# Interface variants of a minibinder against THEP1

An arginine stands out among the mostly acidic and nonpolar residues of a helical site on the target, the nucleoside-triphosphatase THEP1 from Rhodobacterales. Variants of an 82-residue minibinder were compared at this site. All structures and binding effects were model predictions, and experiments might show otherwise.

Target sequence: MLGYVVSEGRGEGDRLIHAVAMQLRAAGLPLAGAVQTNEDRDPTRKCDMDLHILSGNDTVRISQDLGRLSRGCRLDPAGLERAVGIVAAALANRPALLIVNKFGKQEIDGRGFRPLIGEALAEGIPVLTAVNQGNVDAFLEFAADMAEQLPPDADAIMVWCRAHRQAA

Starting binder sequence: MSLKELRKKHKIVLRLTKELVKKFNGAPFKDKKAQKKFERELRRELRKNLEVESALVKFYPNRVVVFVEFEEGQSVVVAVKN

The predicted pose of the binder on its target:
């Protein structure tokens, strides 16, 4: 099944998913996926968007610095696809849960983690993600009857993850 | 492939899956032989209508999930209730 939280503020969804992922790892669950460790905070400053890979200790930079003339933090598509490749390899090991920090513009457009999310669901692996409020309609076109909205509460999300984790 | 084409292919996969679920009248949710027959027929129907690279089919207690990868490299996933 596909559990999701709706985020209205930048970074709140990322922090919540990160906290849940760290607690699940500490509890010993074998995870695949990626969680963001940094956020865009200042449109006049360059930002670092990094994905922490849950199947190991790798961090992948998915932002790029395009100079002061560009507004905000820009995605590095090559970095994102590299992260997707690492997560795809981990998914083949049949983890208990796939965690994707955000179902965003790349996924809405058919790229990023979207194919891995679909594959995980078709393999019986539950997925946890976050969706910004403005993207919920597009997300539901993808997710339809597979999706369950979760409250933005770490304890509730942990209960959901434990109830839906894949038994080996 | 454009987003409009991806949405069109999604609708086709959903329609074919719904039609087959109706044809089998719930049998694949109770019987593994029926599941295998469902999967073979679904793959055949998908390949008649679309340029499919692969298809994965998973039966949950009350729904079937189908993931389809197209030869152009994009994919869709659908879920259909029993």
């Amino acid at each position: 099944m596909l559990g999701y939280v709706v985020s209205e503020g930048r970074g709140e969804g990322d922090r919540l998913i990160h906290a849940v992922a760290m607690q699940l790892r500490a509890a010993g669950l074998p995870l695949a996926g990626a969680v963001q460790t940094n956020e865009d905070r200042d449109p006049t400053r360059k930002c670092d968007m990094d994905l922490h890979i849950l199947s190991g200790n790798d961090t992948v930079r998915i932002s790029q610095d395009l100079g002061r003339l560009s507004r905000g933090c820009r995605l590095d598509p090559a970095g994102l696809e590299r992260a997707v490749g690492i997560v795809a390899a981990a998914l083949a090991n049949r983890p208990a849960l796939l965690i994707v920090n955000k179902f965003g513009k790349q996924e809405i457009d058919g790229r990023g983690f979207r194919p891995l999310i679909g594959e995980a669901l078709a393999e019986g692996i539950p997925v946890l993600t976050a969706v910004n409020q403005g993207n919920v309609d597009a997300f539901l076109e993808f997710a339809a009857d597979m999706a369950e909205q979760l409250p933005p509460d770490a304890d509730a999300i942990m209960v959901w993850c434990r109830a839906h984790r894949q038994a080996a | 492939m454009s987003l409009k084409e991806l949405r069109k292919k999604h609708k086709i996969v959903l329609r074919l899956t719904k039609e087959l679920v109706k044809k089998f009248n719930g049998a694949p949710f109770k019987d593994k032989k029926a599941q295998k027959k469902f999967e073979r027929e679904l793959r055949r129907e998908l390949r008649k209508n679309l340029e499919v690279e692969s298809a994965l089919v998973k039966f949950y207690p009350n729904r079937v999930v189908v993931f389809v990868e197209f030869e152009e490299g994009q994919s869709v996933v659908v879920a259909v209730k029993n």

In the starting design, the binder's three strands lay across the target surface around G118, A122, F142 and M146, while R7 on binder helix 1 formed a salt bridge with target E141. Each mutant was made from the running best, initially this design.

## Strands 2 and 3

A79G was predicted to be strongly affinity-enhancing and became the running best. On strand 3, the alanine had rested against target M146, whereas glycine only grazed D145 and M146. The binder shifted, bringing its L3 and L6 onto target E141 and giving up contacts with target L121 and E123. Removing the methyl group may have let it settle into a better position.

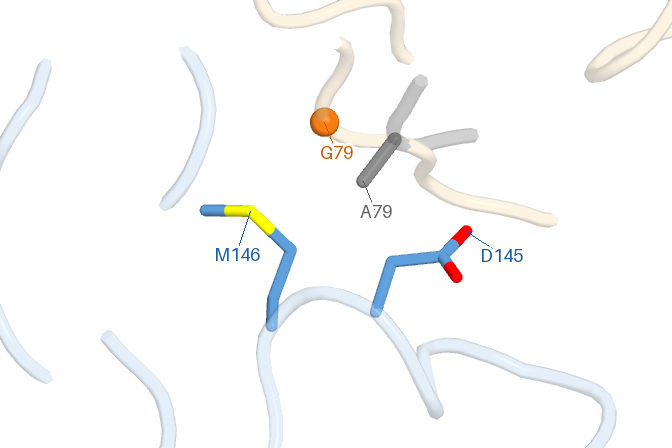
A79G beside target D145 and M146, with the old side chain in gray, the new one in orange and target residues in blue. Throughout, dashed lines are the polar contacts of just the one model drawn; the text counts only contacts that most of the models share.

Predicted binding by the Q74L mutant trailed that of the running best. The strand 3 glutamine had hydrogen-bonded to target R114 and the backbone of I108. Leucine, whose side chain cannot form such bonds, lay against target D109 instead, apparently a poor exchange.

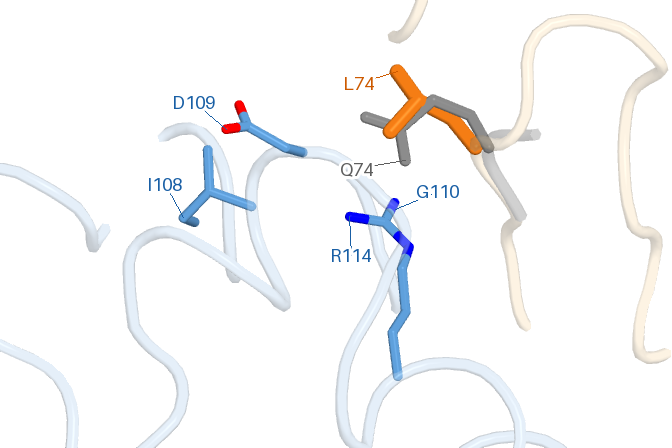
Q74L with target I108, D109, G110 and R114.

Relative to the running best, F67R was predicted to strongly disfavor complex formation. The strand 2 phenylalanine had covered target P115, G118 and E119, and the arginine mutant could not be placed reliably. A flat ring probably suited the helix surface exposed at the glycine better than a flexible, charged chain did.

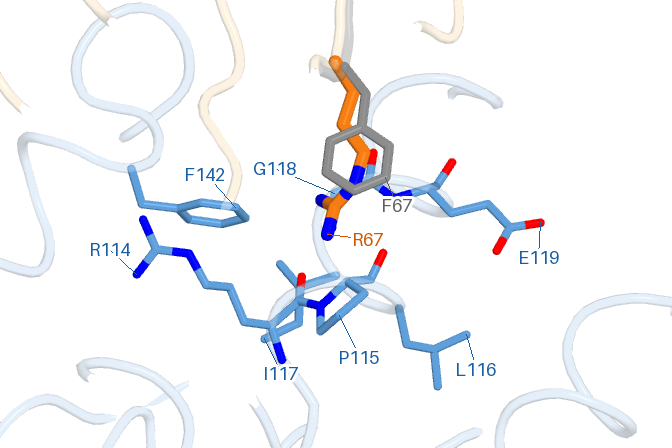
F67R laid onto the earlier design's pose, with target residues R114 to E119 and F142.

The paired changes Q74R and V76S were computed to be highly unfavorable. Arginine lost the glutamine's hydrogen bonds and lay against target G110 and the like-charged R111. Farther along strand 3, valine had brushed target E141 and F142, but serine kept no stable contact. The binder also moved, losing the packing of its L3 and L6 on target E141. Charge repulsion may have contributed, although neither change was tested alone.

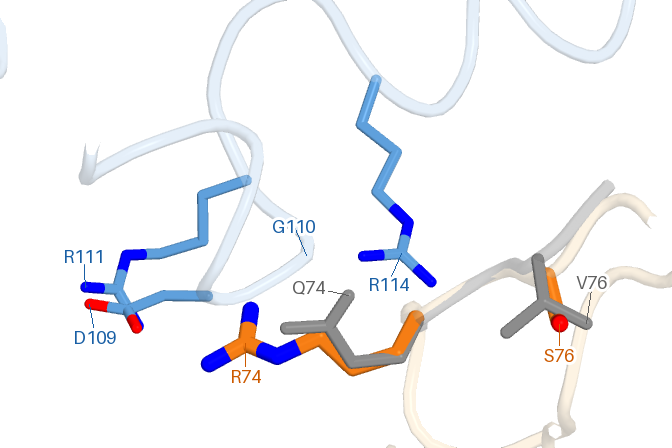
Q74R and V76S, with the old binder laid onto the new pose near target D109, G110, R111 and R114.

## Helix 1 and the face of the sheet

L6E was classed as sharply affinity-reducing in the prediction. The helix 1 leucine had packed against target E141, and no dependable complex emerged with glutamate. The change plausibly both removed nonpolar packing and brought negative charges together.

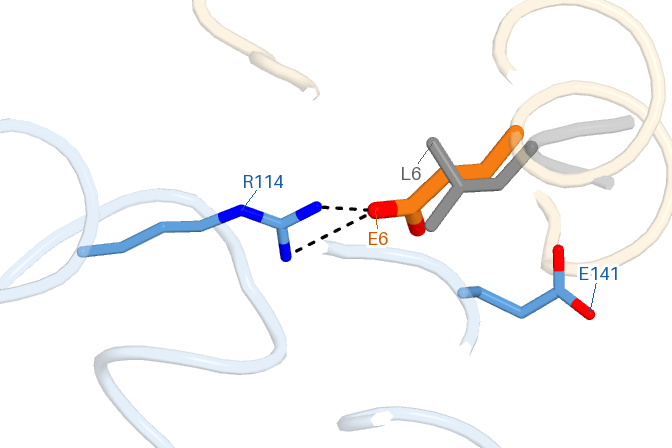
L6E with target R114 and E141.

Modelled binding by the L56K mutant resembled that of the running best, and the change was not kept. On strand 1, leucine's packing against target E119 and A122 gave way to salt bridges with E119 and E123. Lysine suited this acidic patch, but the pose shifted and binder L3 and L6 lost their packing on target E141, perhaps cancelling the benefit.

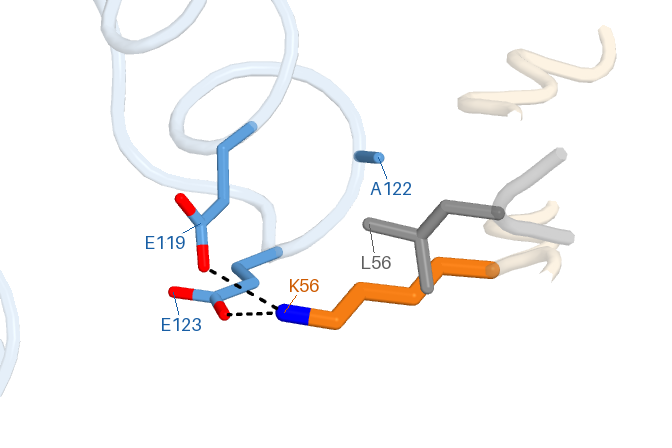
L56K with target E119, A122 and E123.

Compared with the running best, F67S appeared to greatly hinder complex formation in the model. With the ring over target P115, G118 and E119 gone, the binder's position became uncertain. Both a small polar residue and a long charged one had now fared badly here, suggesting a need for a broad hydrophobic side chain.

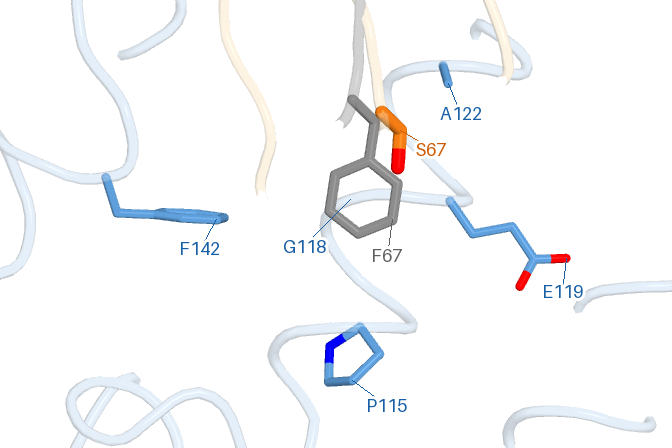
F67S with target P115, G118, E119, A122 and F142.

The predicted effect of S75A on target binding was very unfavorable. The strand 3 serine had hydrogen-bonded to target R114 through both its backbone and its side chain, and the mutant yielded no reliable pose. Because alanine lacks only the hydroxyl, that group's bond to the arginine was probably important.

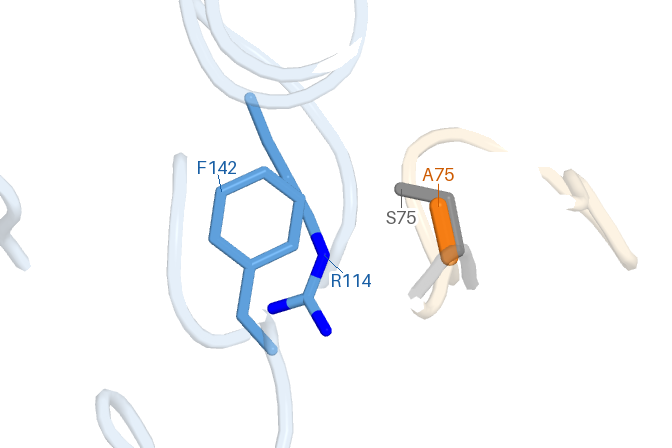
S75A laid onto the earlier design's pose, with target R114 and F142.

## A binder loop and helix 1

K30Y was predicted to be affinity-reducing. Neither lysine nor tyrosine made lasting contact with the target from this loop. Binder H10 gained packing against target E141, but the contacts did not explain the decline.

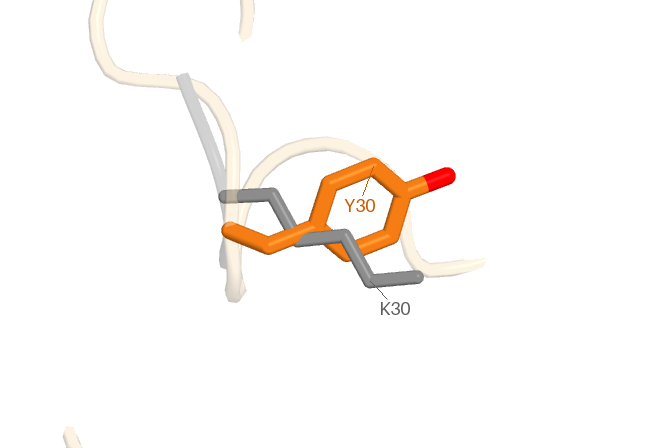
K30Y, with no target residue near enough to be drawn.

Computed binding by the L3H mutant fell behind that of the running best. The helix 1 leucine had touched target D137, A138 and E141; histidine kept the latter two and hydrogen-bonded to E141. Binder H10 lost a hydrogen bond to that same glutamate, while the backbone of binder G79 gained one to target D145. The new polar contacts apparently did not repay what was lost.

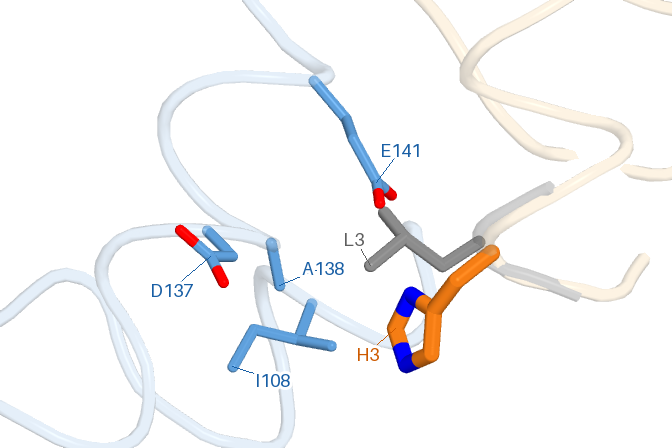
L3H with target I108, D137, A138 and E141.

Relative to the running best, H10R and V57I together were predicted to favor complex formation, and both were carried forward with A79G. On helix 1, histidine's hydrogen bonds to target E141 and D145 were replaced by arginine's packing and salt bridge with E141. The backbone of binder G79 also gained a hydrogen bond to target D145. Position 57, on strand 1, had no persistent target contact before or after. Charge pairing was a plausible explanation, but no mutant separated the two changes.

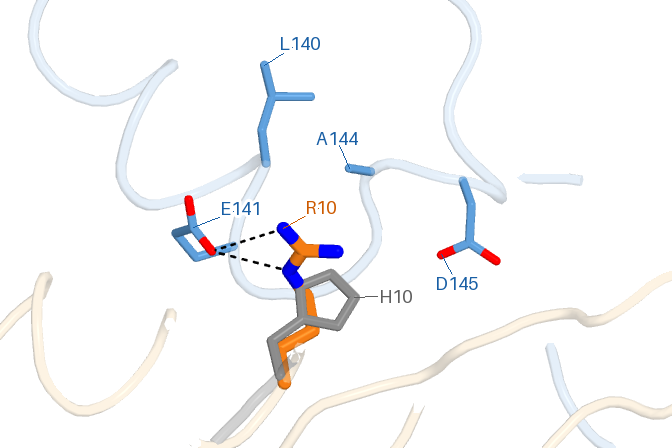
H10R with target L140, E141, A144 and D145.

## Around target R114 and E141

Q74W was computed to be highly unfavorable for binding. Tryptophan spread over target I108, D109 and G110 but did not reproduce the glutamine's hydrogen bonds to I108 and R114. Binder R10 and L14 gained contacts, while G79 lost its bond to target D145. As with leucine, packing seemed unable to replace the polar interactions at position 74.

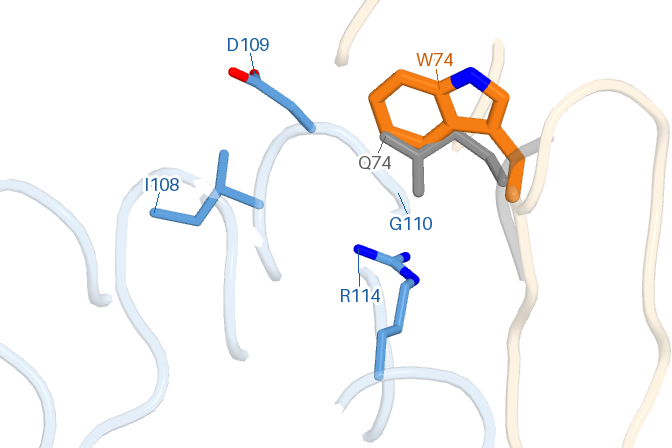
Q74W with target I108, D109, G110 and R114.

The prediction for R7N was a large reduction in affinity. The helix 1 arginine had lain against target E141 and formed a salt bridge with it, whereas the shorter, neutral asparagine scarcely reached E141 or R114. Binder L3 and L6 also lost their packing on that glutamate, although other contacts appeared. Arginine's length and charge probably helped hold the helix in place.

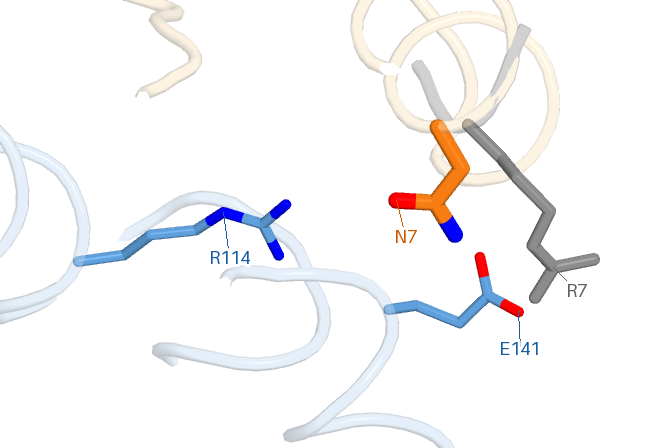
R7N, with the old binder laid onto the new pose near target R114 and E141.

When S75A was made again, now alongside R10 and I57, predicted binding trailed far behind that of the running best. The serine had still been bonded to target R114, and the alanine mutant again could not be positioned with confidence. The intervening changes had evidently not made the hydroxyl dispensable.

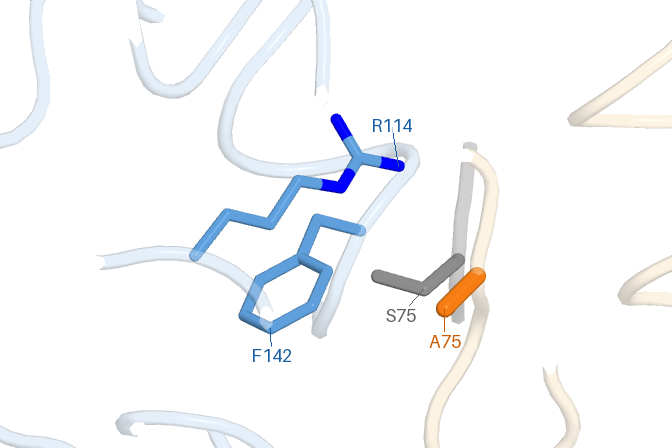
S75A with target R114 and F142.

Against the running best, Q74G was expected to strongly disfavor complex formation. Glycine only skimmed target G110 and R114, the hydrogen bonds to I108 and R114 disappeared, and binder L6 came away from target E141. Every replacement tried at position 74 had lost these bonds, pointing to a need for the glutamine amide more than for any particular bulk.

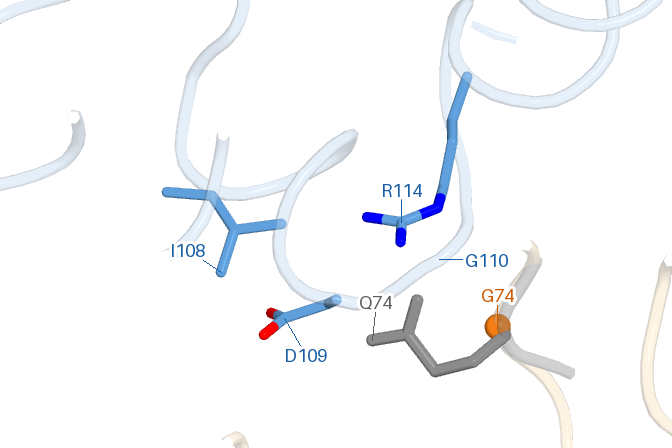
Q74G with target I108, D109, G110 and R114.

## Strand 1 at the end of a target helix

Y60F had essentially no effect on predicted binding and was not retained. The tyrosine had hydrogen-bonded to the backbone of target A122, E123 and G124, and phenylalanine simply rested against the same residues. Binder E69 also came near the like-charged target E119. The tyrosine hydroxyl thus seemed to add little net benefit.

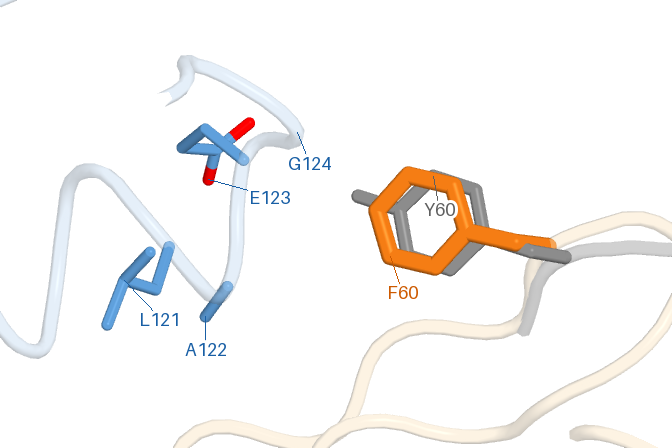
Y60F with target L121, A122, E123 and G124.

Y60H was predicted to be affinity-enhancing and was kept. Histidine retained a hydrogen bond to the backbone of target A122 and lay against E123, on which binder K58 now packed as well. The smaller polar ring may have fitted the helix end more closely, although the contacts did not settle the reason.

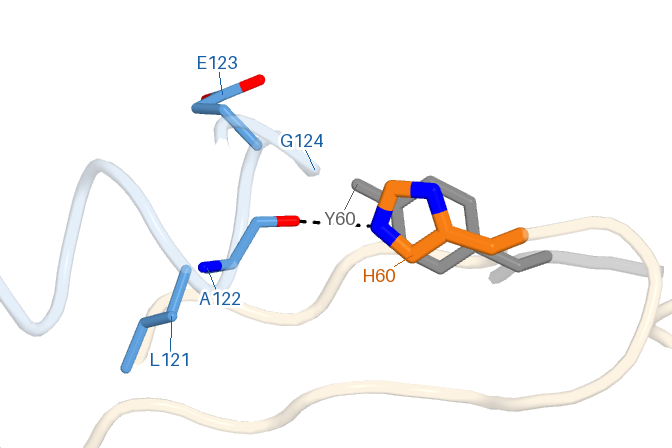
Y60H with target L121, A122, E123 and G124.

## The whole interface

The best design overall combined A79G, H10R, V57I and Y60H. Its predicted binding far surpassed that of the start, and its interface was modelled with confidence.

Final binder sequence: MSLKELRKKRKIVLRLTKELVKKFNGAPFKDKKAQKKFERELRRELRKNLEVESALIKFHPNRVVVFVEFEEGQSVVVGVKN

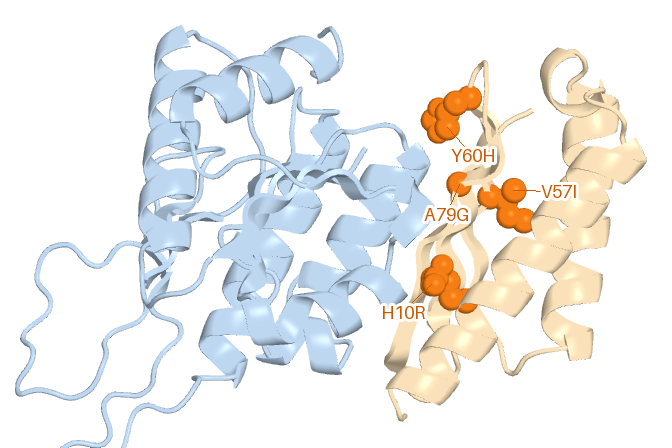
The final complex, with the target in pale blue, the binder in pale orange and side chains that differ from the start as orange spheres.

The predictions favored a binder that met target R114 with neutral hydrogen-bonding side chains, glutamine at position 74 and serine at 75. Opposite target E141 and D145, they favored long, positive side chains at binder positions 7 and 10, the latter tested only together with I57, supported by leucines at 3 and 6. The hydrophobic center called for binder F67 over target P115 and G118; binder V65 and V77 added packing nearby but were never varied. Glycine was preferred to alanine at position 79, and histidine to the larger rings at 60.

The predictions argued against removing the hydrogen bonds to target R114, placing a polar or charged residue at binder position 67, or setting an acid opposite target E141. New salt bridges or extra packing brought no predicted gain when they came at the expense of helix 1 packing or the bonds made by binder Q74.